Scientist: This site on an Sm domain-containing protein from seed plants (Spermatophyta) mixes greasy side chains with charged ones and exposed backbone. How does a nanobody cover the hydrophobic surface while satisfying the polar groups around it?

The target is: MSGRKETVLDLAKFVDKGVQVKLTGGRQVTGTLKGYDQLLNLVLDEAVEFLRDADDPLKTTDQTRRLGLIMT

The starting nanobody is: QVQLVESGGGLVQPGGSLRLSCAASGRGSSLDSFKVLAWFRQAPGQGLEAVATIFVPWDLFIYADSVKGRFTISRDNSKNTLYLQMNSLRAEDTAVYYCAAGRRSSESYDYWGQGTLVTVSS

This is the structural model for those sequences.
Amino acid sequence: MSGRKETVLDLAKFVDKGVQVKLTGGRQVTGTLKGYDQLLNLVLDEAVEFLRDADDPLKTTDQTRRLGLIMT
Amino acid sequence: QVQLVESGGGLVQPGGSLRLSCAASGRGSSLDSFKVLAWFRQAPGQGLEAVATIFVPWDLFIYADSVKGRFTISRDNSKNTLYLQMNSLRAEDTAVYYCAAGRRSSESYDYWGQGTLVTVSS
């Protein structure tokens, strides 16, 4: 019998706090952390994406898009 | 065997900027090999405060409320270096700043730098 849980960082103390996540392609999102799991998923509420520069897609801007409740 | 060495501290006036660097070296020191990378600070008479943290597997960034909007943690894997860009500095940012790295799933940081002093003063 084996019940050893796979080791993933414990983010419990950051639940309900504001966080920032860098997603694929350089997308940046802020939101309130509501959940996480061992498969590296995150649930963010009140999520806002910072849009990338029209001339340089590797640069983020202060322009935003509201995403609401998301799972990454 | 992993060594972390901070640099970039110094004396700066309020409102100024500094960039701290933390160069990692030694066998197994690739920044992608860590689960957590962070900057901590300790002001005179205070305990350690986590300033900015990268949770590497999620690419998740967390900042202390006192520094949000002013400080940015980043890394450059090709130079194996962690950075802290500090803008709009205030006297209360005066502290010794430490970089730290961990491989474990908890708040344990296995490796620490020696610290670099930042003094914000007129």

Colleague: All structures and outcomes here are computed predictions, none confirmed by experiment. Initially, the binder's CDR2 loop does most of the covering: F55, P57, W58, L60 and I62 lie against a patch formed by target L9, L11, F14, V19, V21, L40 and L42. Binder D59 and F61 pair their backbones with a target strand at K22 and Q20, while E107 in CDR3 forms a salt bridge with target K13.

Scientist: What comes of D to S at position 32 with D to N at position 59?

Colleague: The pair is predicted to improve binding and becomes the running best. Binder N59 keeps the backbone pairing and packing with target K22 and adds another hydrogen bond to its backbone, plausibly because an amide can donate where a carboxylate cannot. Position 32 in CDR1 has no lasting contact either way, though its contribution cannot be separated out.

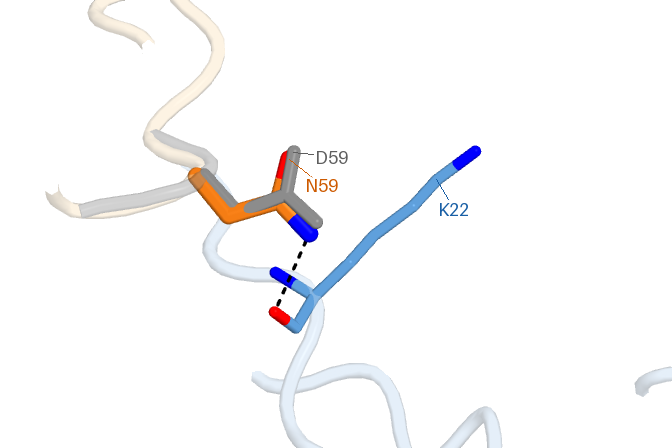
D to N at position 59 beside target K22, with the old side chain gray, the new one orange and the target blue. In every panel, a dashed line is a polar contact in that particular model; only those that persist from model to model count as bonds in the text.

Scientist: Building on that, what about P to Y at position 57 and S to V at position 105?

Colleague: Predicted affinity is lower. Binder Y57 still touches target L40 and adds packing and a hydrogen bond at Q38. However, binder S105 had paired with the backbone of target L9 and D10, which valine only grazes in a shifted pose. That loss may outweigh the gains.

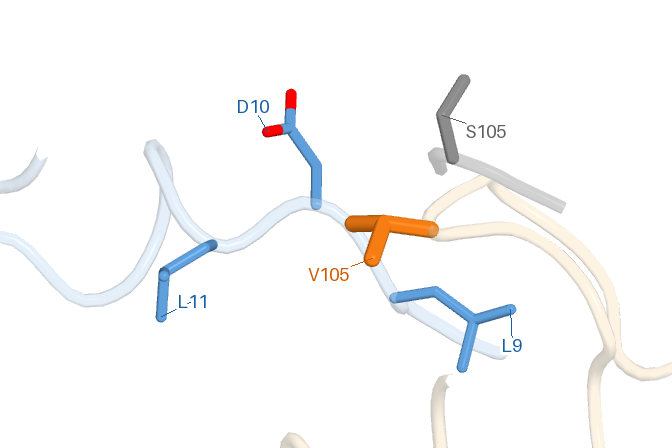
S to V at position 105 near target L9, D10 and L11, with the old binder overlaid on the new pose.

Scientist: And P to W at position 57 with N to Q at position 59?

Colleague: That variant is expected to be a weaker binder. Tryptophan meets target L40 just as proline did, while glutamine loses the extra hydrogen bond to target K22. Its additional methylene may carry the amide too far.

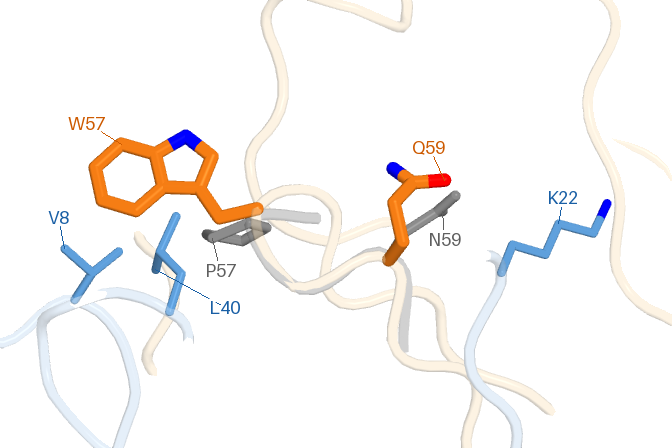
N to Q at position 59 and P to W at position 57, with target V8, K22 and L40.

Scientist: Within CDR3, how do R to N at position 104 and S to R at position 106 fare?

Colleague: Predicted affinity is about the same, so the running best stands. Both positions at most brush target L9 or D10, before and after, which probably leaves little to gain or lose.

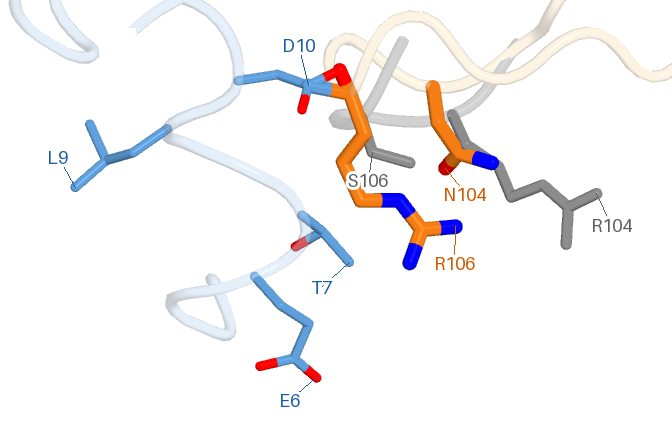
R to N at position 104 and S to R at position 106, with target E6, T7, L9 and D10.

Scientist: What about I to W at position 62 and R to H at position 103?

Colleague: They are predicted to leave binding essentially unchanged, and neither is kept. Binder W62 retains target F14 but loses V19, so the added bulk buys no obvious coverage. Neither residue at binder position 103 holds a contact.

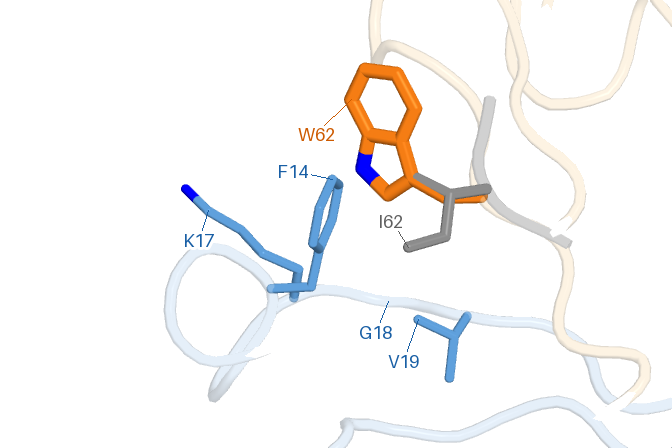
I to W at position 62, with target F14, K17, G18 and V19.

Scientist: What does W to Y at position 58 do alone?

Colleague: Predicted affinity is higher, and Y58 joins the running best. Like tryptophan, it nestles among target L9, L11, L40 and L42. It gives up target V8, but reaches Y36 and hydrogen-bonds to the backbone of D37. A ring tipped with a hydroxyl seems to suit this greasy pocket with its polar edge. Binder K35 also gains a bond to the backbone of target V8.

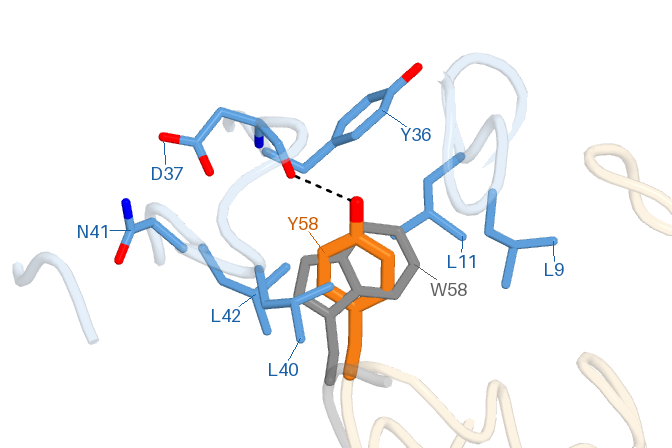
W to Y at position 58 among target L9, L11, Y36, D37, L40 and L42.

Scientist: Suppose F to Y at position 55 comes with Y to W at position 58?

Colleague: That is predicted to impair binding severely. Both positions lose target L9, and binder W58 also forfeits target Y36 and the D37 bond. Tryptophan was already the poorer choice there, but this trial alone cannot apportion the damage.

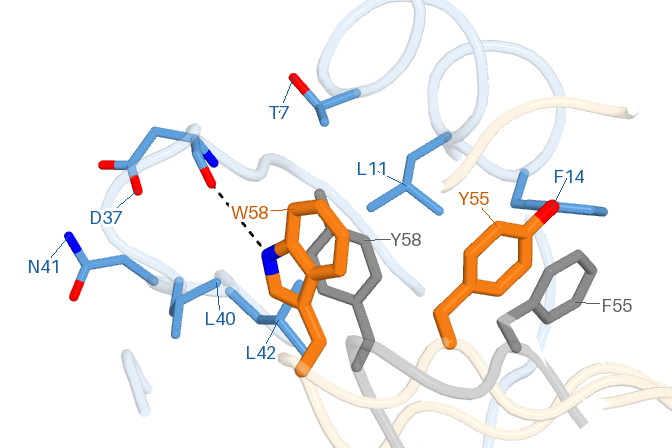
F to Y at position 55 and Y to W at position 58, with target L11, F14, D37, L40 and L42.

Scientist: How about F to L at position 61 and E to F at position 107?

Colleague: Predicted affinity is far lower. In the running best, binder F61 rests on target Q20 and K22, and binder E107 touches target F14 and pairs with the charge of K13. Phenylalanine cannot form that salt bridge, but the variant's placement is too uncertain to read new contacts.

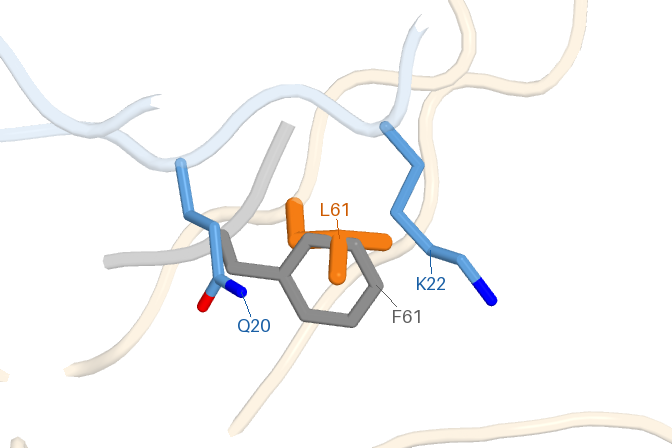
F to L at position 61, with target Q20 and K22.

Scientist: And F to L at position 61 with E to D at position 107?

Colleague: This is expected to be a weaker binder than the running best, though the drop is smaller. Binder L61 preserves the strand contacts, and D107 keeps the salt bridge but no longer packs against target K13 or F14. These two variants differ only at 107, so aspartate is favored over phenylalanine there, probably for its charge.

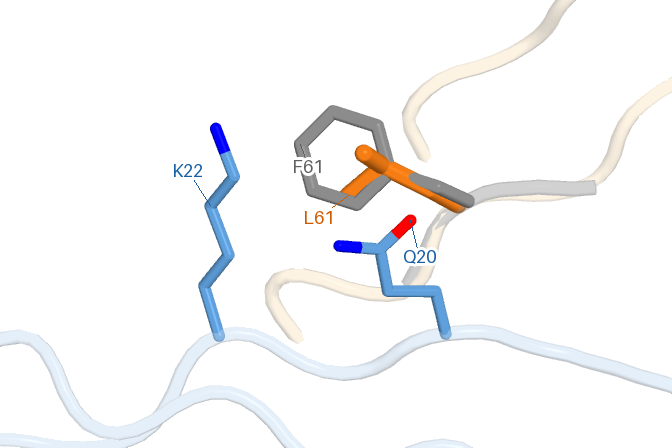
F to L at position 61 beside target Q20 and K22.

Scientist: What follows from P to R at position 57 and S to L at position 105?

Colleague: The mutations are predicted to impair binding. The pose moves, with binder R57 touching target L40 where proline touched V8. Binder L105 loses serine's backbone bond to target D10 and only skims L9. Again a larger, hydrophobic residue at 105 accompanies lost pairing, but again proline is replaced too.

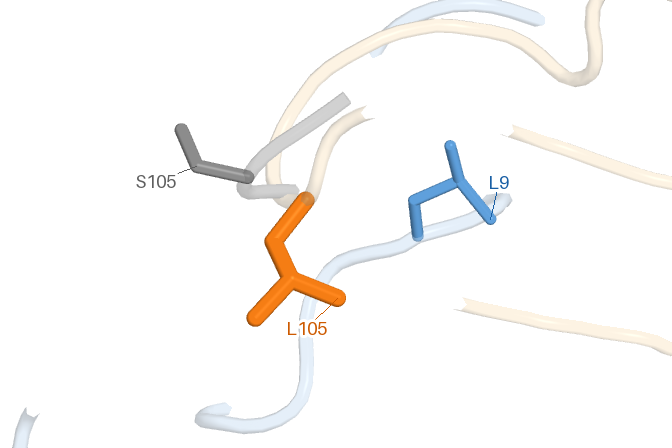
S to L at position 105 near target L9, with the old binder overlaid on the new pose.

Scientist: What about F to Y at position 55 by itself?

Colleague: Predicted affinity is much lower. The ring still meets target L9, L11 and F14, but its hydroxyl gains no bond to the target, and burying it unpaired could be costly. Binder K35 and S105 also lose their bonds to the backbone of target V8 and D10.

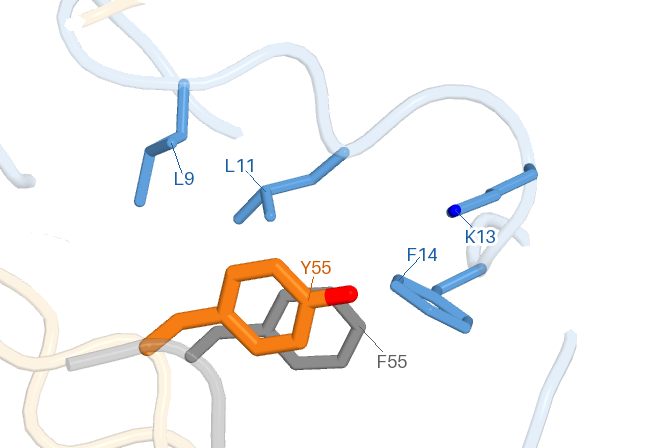
F to Y at position 55, with target L9, L11, K13 and F14.

Scientist: And Y to I at position 58?

Colleague: That is expected to be a far weaker binder. Of tyrosine's target partners only L40 remains, and the D37 bond is gone. Hydrophobicity alone appears insufficient, as a short, branched side chain cannot span the pocket.

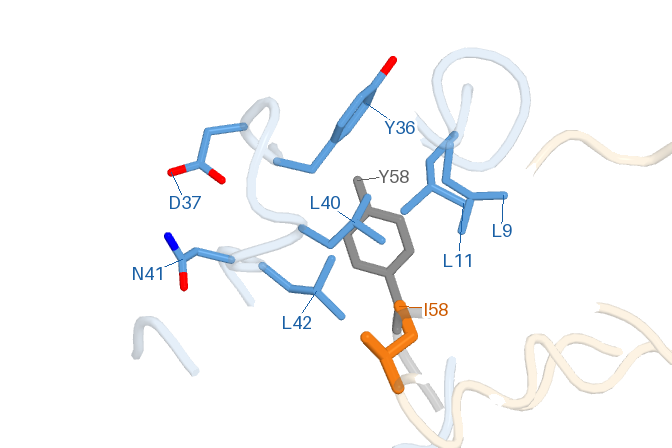
Y to I at position 58 among target L9, L11, Y36, D37, L40 and L42.

Scientist: How do V to L at position 36 and F to N at position 61 compare?

Colleague: Together they are predicted to impair binding greatly. Binder L36 sits more firmly against target L9, and binder N61 keeps its backbone pairing and adds a hydrogen bond to target Q20. But the ring's packing over target Q20 and K22 disappears, suggesting that covering their carbon chains matters more than another polar bond.

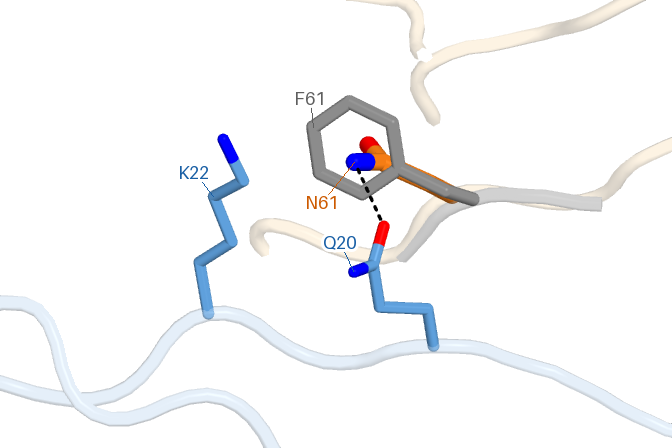
F to N at position 61, with target Q20 and K22.

Scientist: What happens with F to Y at position 55 plus R to S at position 103?

Colleague: Predicted affinity is higher, and both mutations enter the running best. In a shifted pose, binder Y55 trades packing against target L9 for a hydrogen bond to its backbone, while keeping L11 and F14. Binder V36 now meets target V8, and framework residues F40 and L48 reach target E6 and R4.

Since Y55 alone fares badly, S103 makes the difference, yet neither it nor the arginine steadily touches the target, so its contacts offer no explanation. Perhaps the smaller residue lets CDR3 rearrange, allowing a pose that satisfies the hydroxyl.

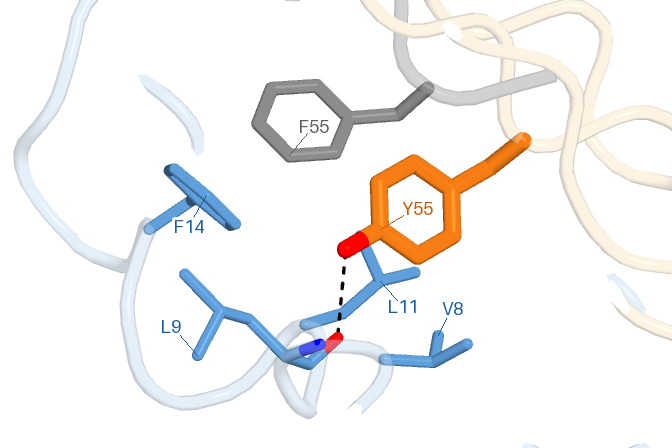
F to Y at position 55, with target V8, L9, L11 and F14.

Scientist: From there, what about S to N at position 108 and Y to H at position 109?

Colleague: This variant is expected to be a much weaker binder. Binder Y109 had paired with the backbone of target E6 and lain along E6, T7 and V8. Histidine holds none of these as the pose shifts. Binder N108 does settle against target E6, apparently too little to compensate.

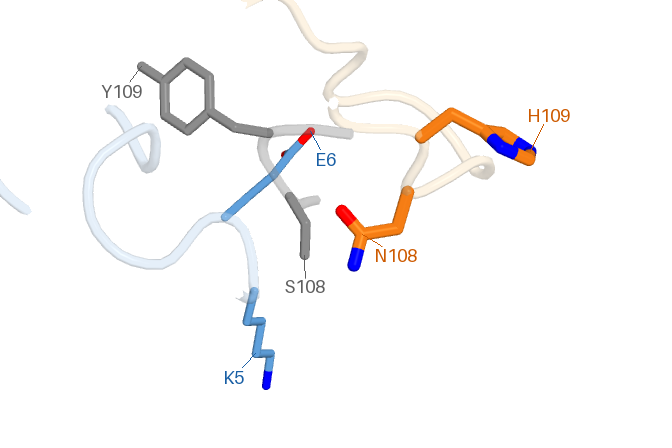
S to N at position 108 and Y to H at position 109 near target K5 and E6, with the old binder overlaid on the new pose.

Scientist: And K to V at position 35 with N to R at position 59?

Colleague: Predicted affinity is far lower. Binder K35 only grazed target V8, whereas valine packs against target L9. Binder R59 retains backbone pairing with target K22 but loses the extra bond, and puts a positive charge beside that lysine. The pose changes, and framework contacts with target R4 and E6 are lost. Either mutation could be responsible.

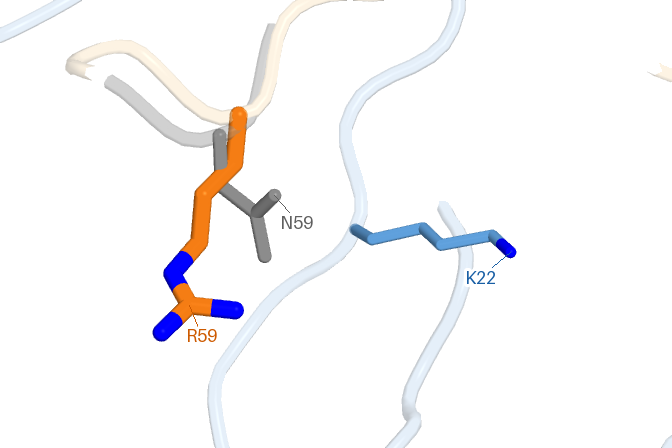
N to R at position 59 beside target K22.

Scientist: Which design is best overall?

Colleague: The one carrying S32, Y55, Y58, N59 and S103. Its predicted affinity is far higher than the starting design's, with moderate confidence in the modelled interface.

Its sequence is: QVQLVESGGGLVQPGGSLRLSCAASGRGSSLSSFKVLAWFRQAPGQGLEAVATIYVPYNLFIYADSVKGRFTISRDNSKNTLYLQMNSLRAEDTAVYYCAAGSRSSESYDYWGQGTLVTVSS

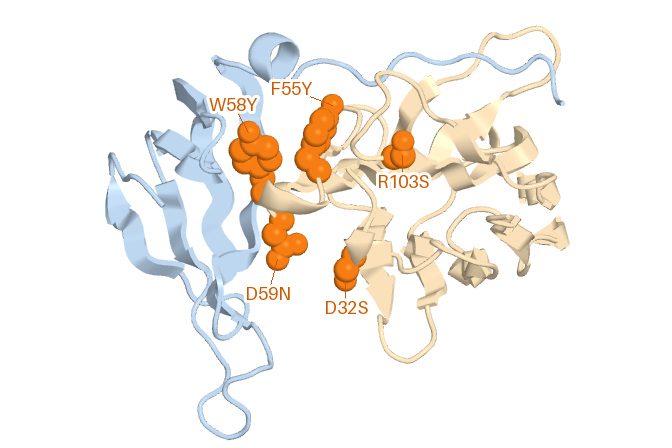
The whole final complex, with the target pale blue, the binder pale orange and side chains that differ from the start as orange spheres.

Scientist: So what does this target want from a binder?

Colleague: The predictions favor a CDR2 that covers the hydrophobic patch and bonds to the backbone around it. That means tyrosine at 58 for the leucine-lined pocket, a short amide at 59 beside target K22, and phenylalanine at 61 across target Q20 and K22, supported by hydrophobic residues at 57, 60 and 62. Position 55 supplies a ring against target L11 and F14, with tyrosine favored only alongside binder S103. In that pose, binder E107 and Y109 pair with the target's N-terminal loop, while framework F40, L48, Y98 and W112 gather around target R4 and E6.

The predictions disfavor isoleucine or tryptophan at 58 and an unpartnered hydroxyl at 55. Less certainly, because the mutations come in pairs, they argue against longer side chains at 59, losing the ring at 61, histidine at 109, phenylalanine at 107, and bulky replacements for binder P57 and S105.